Side-chain replacements in a nanobody designed against RraB

The target was the ribonuclease E inhibitor RraB, or possibly one domain of it, and the binder was a nanobody of 125 residues. Every structure and outcome described here was computed, and no binding was measured.

Target sequence: MDWVGMFVPRNPFKKPAPFESLNEPDEDDLERLAELREQGSRLHLPHPVRGFLVFDAETPARHAAEQLRKEAYRCTIRAAQDGSWTVTAIMQVVPTPGAIQKLREQLEQISASYQGSYRGWDAPVVY

Starting nanobody: QVQLQESGGGLVQAGGSLRLSCAASGHTSNIKTTGWFRQAPGKEREFVGAIRIYSGRTSYADSVKDRFTISRDNAKNTVYLEMNNLKPEDTAVYYCAAGSMHFRDLEYPEDYAYWGQGTQVTVSS

The two are predicted to dock like this:
């Protein structure tokens, strides 16, 4: 049985949101999880999952990072050559589809609160 | 690191077709996404399309959708941009770019760490 054939039931922990299909698997999340597994990652173990947020200025990036640190993320902030500011938010998490969905929704909410954008997540292979 | 080399540019008549290649060398196992961008004289660089190397999923700018196709040959570490029904407004320098991280949206040039030198495409009427 391949990974993509295992559907997660509706997630009761999702934040209040519009009546869109927040419980449906996110194709980008599932693709990255499948790639990690194919690369030999042991998905039942914690991974240092990295989420990427981008802001137009330093001040909103610093505020978002401060809020993320209160939520137990480690954050680094970097100025990019194009004048944007990148926050990398890192958390040790067992990368189930539900856990990744929760992390993504939280990062989307926090980035939007400071007029930034969520650009995705990644993680290294864990053997 | 990664080196990218475009090829296949040239002069073509309007309505014609052209296929660009982007060959990758070096640490190619780090490449997650290959994108195509273009820049016409006096204009800013714009997104054309991209392919996710693992899945083969593609996305395209609206202006080229249904005319351009991106494909890959993983054995050759090469990505292709097949351009059909070319128009004079497609005239530009075409760049391939590679990203080493999983980003949700593929249209942002700042998310690509590696860039080719570009290849000129000129579409005449």
């Amino acid at each position: 049985m391949d990974w993509v054939g295992m559907f997660v039931p509706r997630n009761p922990f999702k934040k209040p949101a519009p009546f869109e299909s927040l419980n449906e698997p996110d194709e980008d999340d599932l693709e990255r999880l499948a790639e990690l597994r194919e690369q030999g990652s042991r998905l039942h173990l914690p991974h240092p999952v990295r989420g990427f947020l981008v802001f137009d200025a330093e001040t909103p990036a610093r505020h978002a990072a401060e809020q993320l640190r209160k939520e137990a993320y480690r954050c680094t902030i970097r100025a990019a050559q194009d004048g944007s500011w990148t926050v990398t938010a890192i958390m040790q998490v067992v990368p189930t589809p539900g856990a990744i969905q929760k992390l993504r929704e939280q990062l989307e909410q926090i980035s939007a609160s400071y007029q930034g954008s969520y650009r995705g997540w990644d993680a290294p292979v864990v053997y | 690191q990664v080196q990218l080399q475009e090829s296949g540019g040239g002069l073509v008549q309007a309505g014609g077709s052209l296929r660009l290649s982007c060959a990758a060398s070096g640490h190619t196992s780090n490449i997650k996404t290959t994108g195509w961008f273009r820049q016409a004289p006096g204009k800013e660089r714009e997104f054309v399309g991209a392919i996710r190397i693992y899945s083969g999923r593609t996305s395209y700018a609206d202006s080229v959708k249904d005319r351009f196709t991106i494909s890959r040959d993983n054995a050759k570490n090469t990505v292709y941009l097949e351009m059909n029904n070319l128009k004079p407004e497609d005239t530009a320098v075409y760049y391939c770019a590679a990203g080493s991280m999983h980003f949700r949206d593929l249209e942002y040039p700042e998310d690509y760490a590696y860039w080719g030198q570009g290849t000129q495409v000129t579409v005449s009427s």

Residues are numbered sequentially along each chain, without an antibody numbering scheme. In the starting model, the binder's CDR2 lay against an acidic, largely helical stretch of the target. Binder R52 and R57 formed salt bridges there, S55 hydrogen-bonded to target E31, and Y54 rested on target E35 and E38. In CDR1, binder K32 sat near the like charge of target R32.

CDR3 reached the target's strands. Binder M101 and F103 lay on target F52, while H102 and R104 hydrogen-bonded to target D122 and R119 through backbone atoms. Binder F103, Y108, E110 and D111 surrounded the side chain of R119. Each candidate was made from the running best, initially this design, and compared with it.

Candidate 1. With S55V in CDR2, binding was expected to stay about level with the running best. Serine had hydrogen-bonded to target E31, whereas valine, which has no hydroxyl, simply rested against it. Elsewhere, binder R104 lost a salt bridge to target E108. The position appeared to tolerate either a polar or a small nonpolar contact, and serine was retained.

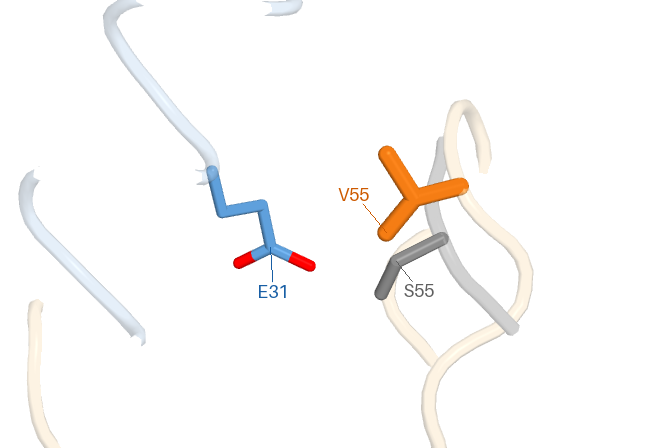
S55V beside target E31, with the old side chain in gray, the new one in orange and target residues in blue. Here and below, any dashes link polar atoms that lie close in one sampled model; some don't hold up in repeat predictions, and the text doesn't count them.

Candidate 2. The replacement Y54T, also in CDR2, was predicted to make the nanobody bind far worse. Tyrosine had lain across helical target residues E35 and E38 and hydrogen-bonded to the latter. With threonine, the complex could not be placed reliably, so its contacts were unknown. A short, branched side chain probably could not cover the helix as the ring had, and the replacement was dropped.

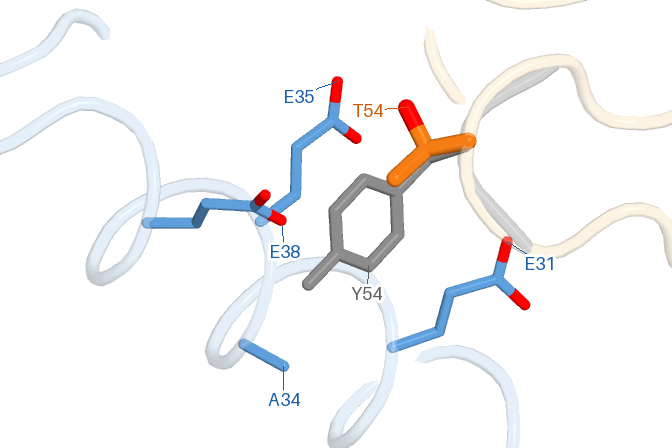
Y54T laid onto the earlier design's pose, with target E31, A34, E35 and E38.

Candidate 3. Predicted affinity for the CDR3 variant E110T rose sharply. Glutamate had formed a salt bridge with target R119, but it also lay near the negative charge of D82 in a target loop. Neutral threonine gave up the bridge and settled against D82. Binder H102 also gained contact with target D28, while binder R104 lost its bridge to target E108. Relief of repulsion plausibly outweighed the lost attraction, especially as binder D111 still paired with R119. This candidate became the running best.

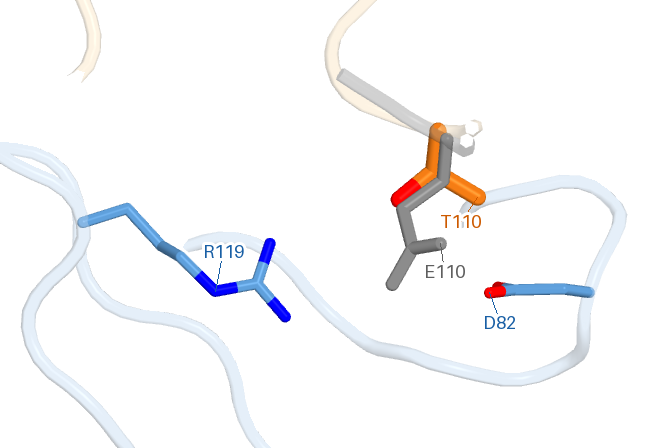
E110T with target D82 and R119.

Candidate 4. Y108A in CDR3 was modelled as a large step back from the running best. The tyrosine had lain against target R119, which alanine scarcely reached. Binder R52 also lost a salt bridge to target E31, and binder H102 lost its contacts with target D28. An aromatic ring offers a broad surface for an arginine to lie on, and removing it seemed to unsettle other parts of the interface too. Tyrosine stayed.

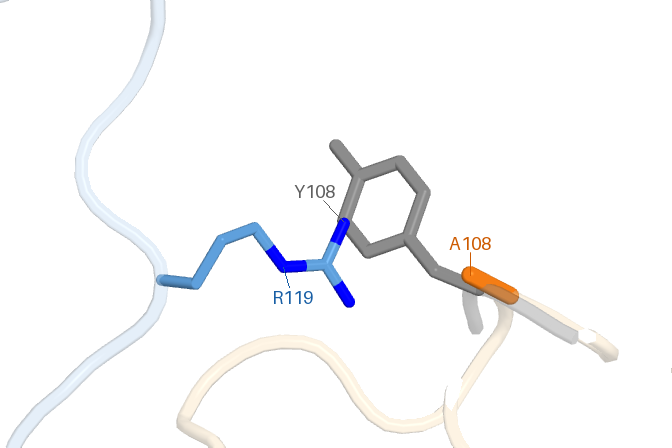
Y108A with target R119.

Candidate 5. Given D105H in CDR3, the model expected improved binding. Both aspartate and histidine only grazed target Y118 and R119, and binder K32 lost a salt bridge to target E35, so the contacts did not explain the gain. The replacement was carried forward alongside E110T.

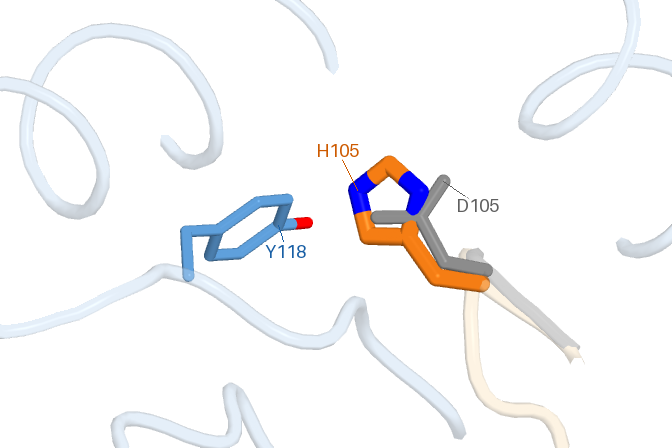
D105H with target Y118.

Candidate 6. When Y54F/L106F was introduced, binding was expected to increase over the running best. In CDR2, phenylalanine gave up the hydrogen bond to target E38 but lay on A34 as well as E35 and E38. Position 106, in CDR3, made no lasting target contact with either side chain. Binder K32 regained its bridge to E35, and binder R52 and H102 came to rest on target E31. Together with candidate 2, this suggested that the ring at 54 mattered more than its hydroxyl, although neither replacement could be credited alone. Both entered the running best.

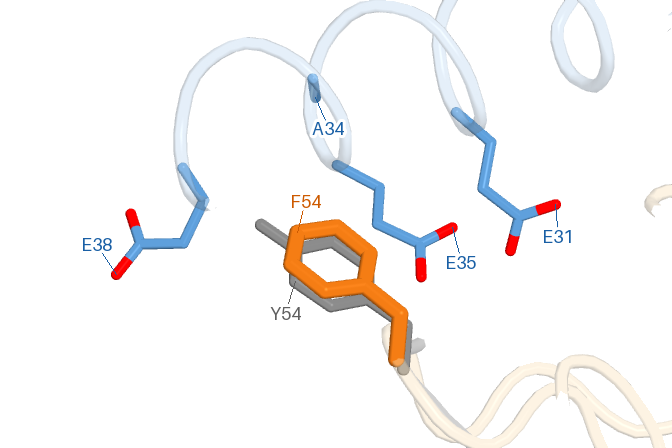
Y54F with target E31, A34, E35 and E38.

Candidate 7. T33A in CDR1 was predicted to leave the nanobody binding far worse. Neither threonine nor alanine made steady contact with the target, yet binder R52 lost its bridge to target E31, and binder H102 and H105 lost their packing on target E31 and R119, respectively. The effect seemed indirect, with threonine perhaps supporting the neighboring binding loops. It was retained.

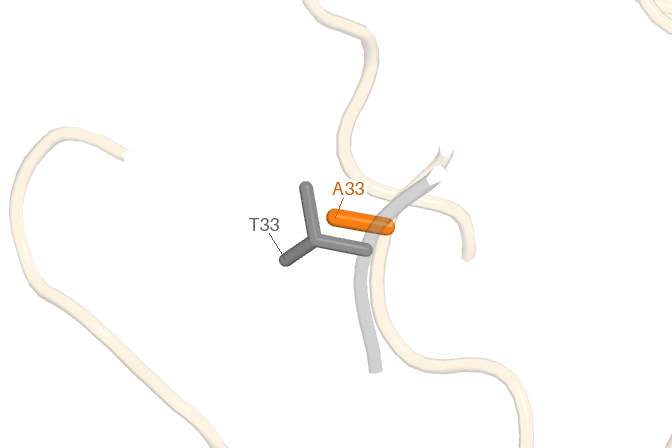
T33A, with no target residue close enough to be drawn.

Candidate 8. Predicted affinity for S29F/H102F stayed about the same. Position 29, in CDR1, had no regular target contact before or after. In CDR3, phenylalanine lost the hydrogen bond that histidine had made to target D28, but packed on D28, E31, R32 and D122 and kept the backbone hydrogen bond to D122. Binder K32 exchanged its salt bridge with target E35 for simple contact. Either ring seemed able to fill the site at 102, and the pair was not adopted.

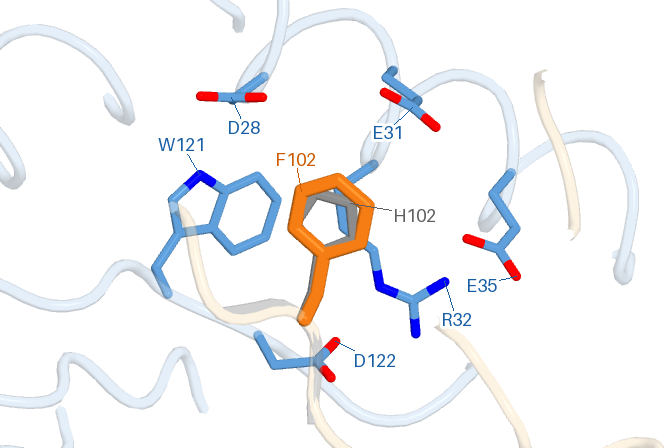
H102F with target D28, E31, R32, E35, W121 and D122.

Candidate 9. M101P in CDR3 represented a predicted regression from the running best. Methionine had stretched over strand residues R50 and F52 of the target, whereas proline only brushed F52 and D122. Binder R104 gained contact with target G120, but binder H102 lost packing on target E31 and D122, and binder K32 lost its salt bridge. Proline's short reach and constrained backbone could both have contributed, and methionine was kept.

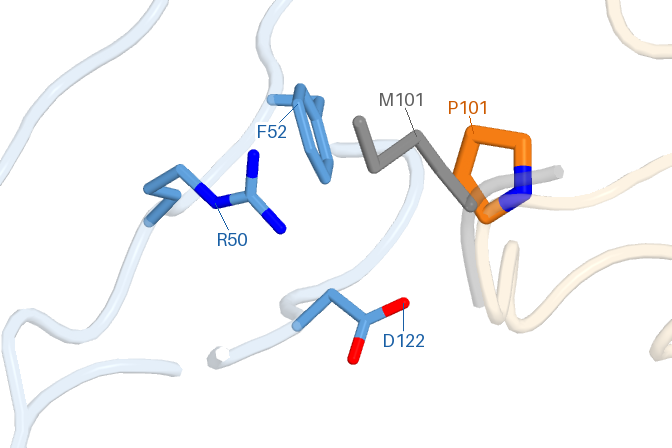
M101P with target R50, F52 and D122.

Candidate 10. Given P109A in CDR3, the model expected essentially unaltered binding. Neither residue engaged the target consistently, and the other contacts were unchanged. The loop apparently did not depend on proline's rigidity here, but the running best was left as it stood.

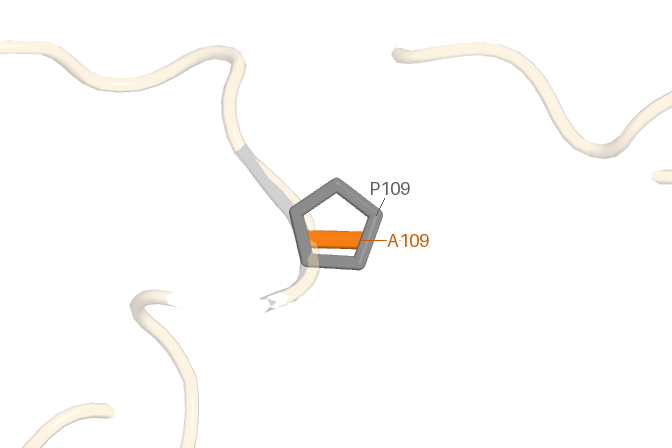
P109A, with no target residue close enough to be drawn.

Candidate 11. For S100V, also in CDR3, binding was expected to remain close to that of the running best. Serine had made only glancing contact with target D122, and valine made no steady contact at all. Little seemed to be at stake in that exchange, and valine was not carried forward.

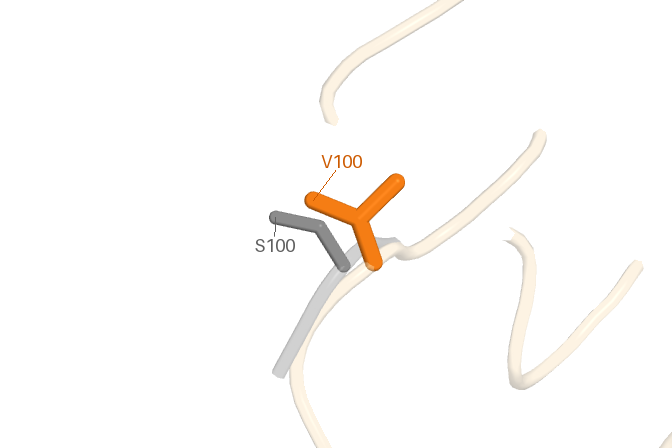
S100V, with no target residue close enough to be drawn.

Candidate 12. The pair R57K/F103A was predicted to make the nanobody bind worse. In CDR2, arginine had bridged to both D28 and E31 of the target, while lysine, despite the same charge, hardly reached E31. In CDR3, phenylalanine had lain on target F52 and R119, while alanine just grazed R119. Binder H102, R104 and H105 also lost packing contacts. The loss of arginine's broad charged group, of the aromatic ring, or of both could have been responsible. Neither replacement was kept.

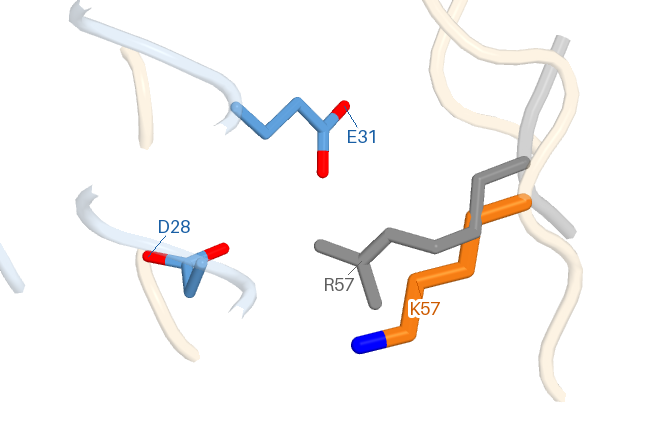
R57K with target D28 and E31.

Candidate 13. Predicted affinity for the CDR3 pair H102F/H105E was about unchanged. Phenylalanine behaved as in candidate 8, while glutamate lost the contact that H105 had by then made with target R119. Binder R104 picked up packing on target R119 and G120, and binder K32 again traded its salt bridge for simple contact. Because an acid returned to 105 without a net penalty, charge removal alone was a doubtful explanation for candidate 5, although the two replacements might have offset each other. Both histidines remained.

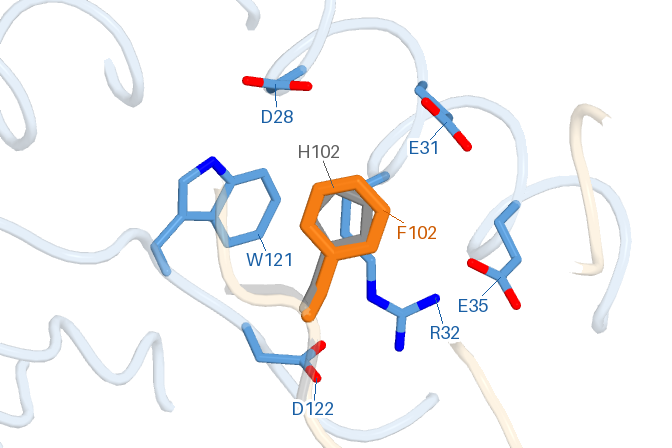
H102F with target D28, E31, R32, E35, W121 and D122.

Candidate 14. F103L in CDR3 was modelled as a step down from the running best. Leucine made only slight contact with target D28, F52 and R119, where phenylalanine had packed against the last two. A new hydrogen bond from binder H102 to the backbone of D28 did not make up the difference. Hydrophobicity alone appeared insufficient at a site where a flat ring could meet both an aromatic residue and an arginine. Phenylalanine was retained.

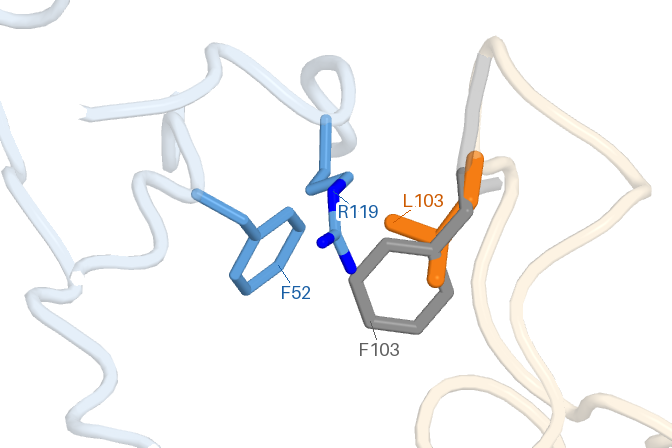
F103L with target F52 and R119.

Candidate 15. Given D111G in CDR3, the model expected greatly diminished binding. Glycine abolished the salt bridge to target R119 and offered no steady contact in its place. Binder T110 formed a hydrogen bond to R119 but left target D82. With E110 already gone, D111 had been the arginine's remaining acidic partner, which probably made it hard to spare, and glycine may also have loosened the loop. Aspartate stayed.

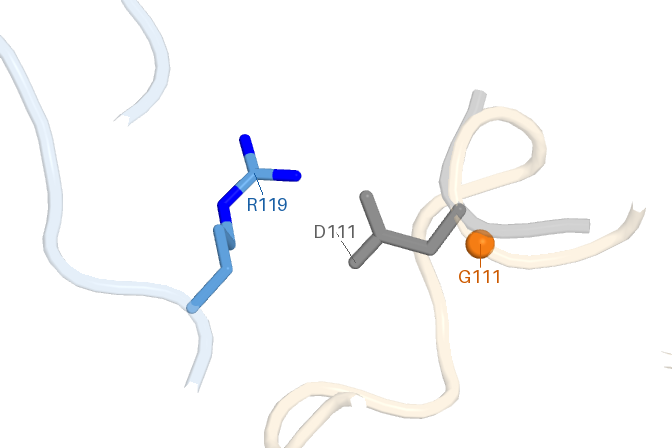
D111G with target R119.

Candidate 16. Once R104M was placed in CDR3, binding was expected to fall far below that of the running best. The binder's arginine had formed salt bridges with target D26 and D29 and packed on D28 and Y118, though it lay near the target's own R104. Methionine avoided that like charge, kept the backbone hydrogen bond with target R119 and packed on Y118, R119 and G120. It could not pair with the acids, however, and binder H102 and H105 each lost a packing contact. The bridges seemed worth more than the repulsion cost, and arginine was kept.

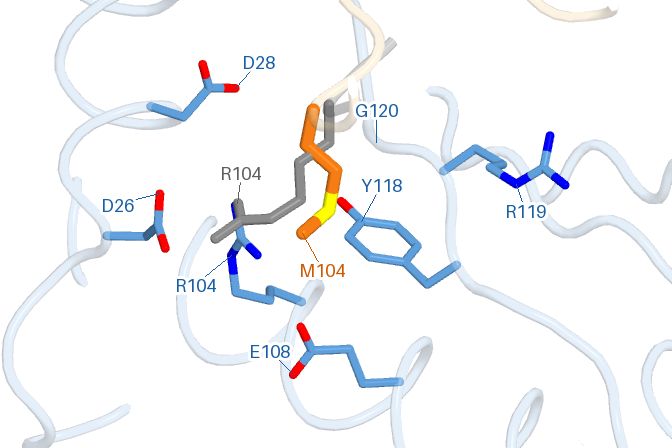
Binder R104M with target D26, D28, R104, E108, Y118, R119 and G120.

Candidate 17. R104N, at the same position, was predicted to make the nanobody bind far worse. Asparagine hydrogen-bonded to target R104, rested on target R119 and preserved the backbone hydrogen bond, but the bridges to D26 and D29 were absent. Binder H102 also lost its hold on target D122, and binder H105 its contact with R119. With a nonpolar and a neutral polar replacement both falling short, a long, positively charged side chain appeared to be what the site favored. The running best was unchanged.

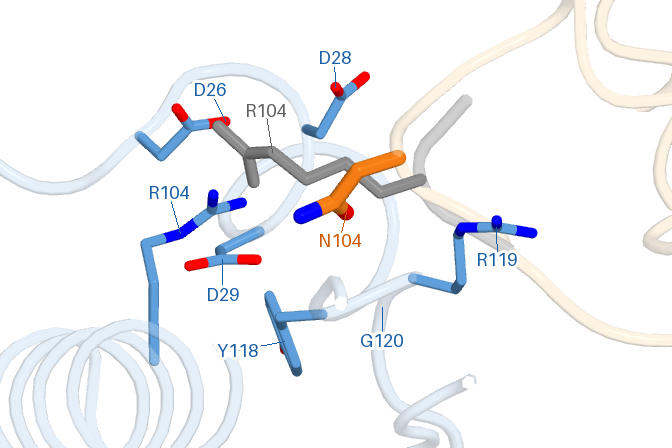
Binder R104N with target D26, D28, D29, R104, Y118, R119 and G120.

The best design overall was candidate 6, which carried Y54F/D105H/L106F/E110T. Its interface was modelled with confidence, and it was predicted to bind far better than the starting nanobody.

Final nanobody: QVQLQESGGGLVQAGGSLRLSCAASGHTSNIKTTGWFRQAPGKEREFVGAIRIFSGRTSYADSVKDRFTISRDNAKNTVYLEMNNLKPEDTAVYYCAAGSMHFRHFEYPTDYAYWGQGTQVTVSS

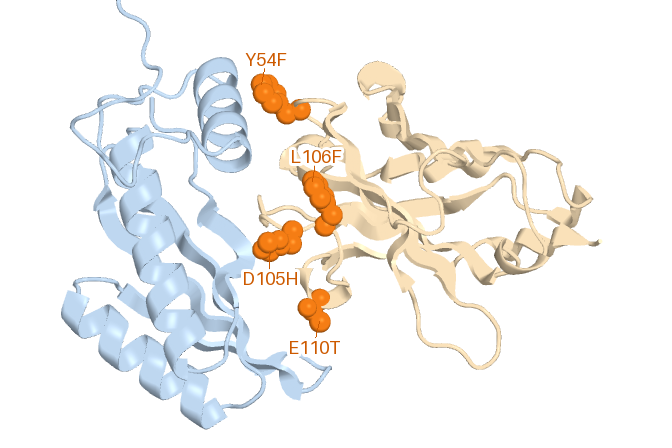
The final complex, with the target in pale blue, the binder in pale orange and side chains that differ from the start as orange spheres.

The predictions favored a binder that met the target's acids with arginines: R104 toward D26 and D29, and R52 and R57 toward D28 and E31, although R52 was never varied and R57 was changed only in a pair. They also favored broad side chains on the helix and strands. These were an aromatic ring at binder position 54 over target A34, E35 and E38, methionine at 101 over R50 and F52, and phenylalanine at 103 against F52 and R119. Either histidine or phenylalanine appeared to suit 102.

Around target R119, the preferred arrangement was the ring of binder Y108 and the charge of D111, with neutral threonine at 110 beside target D82. Histidine was favored over aspartate at 105 for unclear reasons, while 55, 100 and 109 tolerated the replacements tried. The changes to avoid, by these predictions, were placing an acid near D82, shrinking the rings at 54, 103 or 108, putting proline at 101, removing the charge at 104 or 111, and trimming T33, which mattered despite having no steady contact with the target.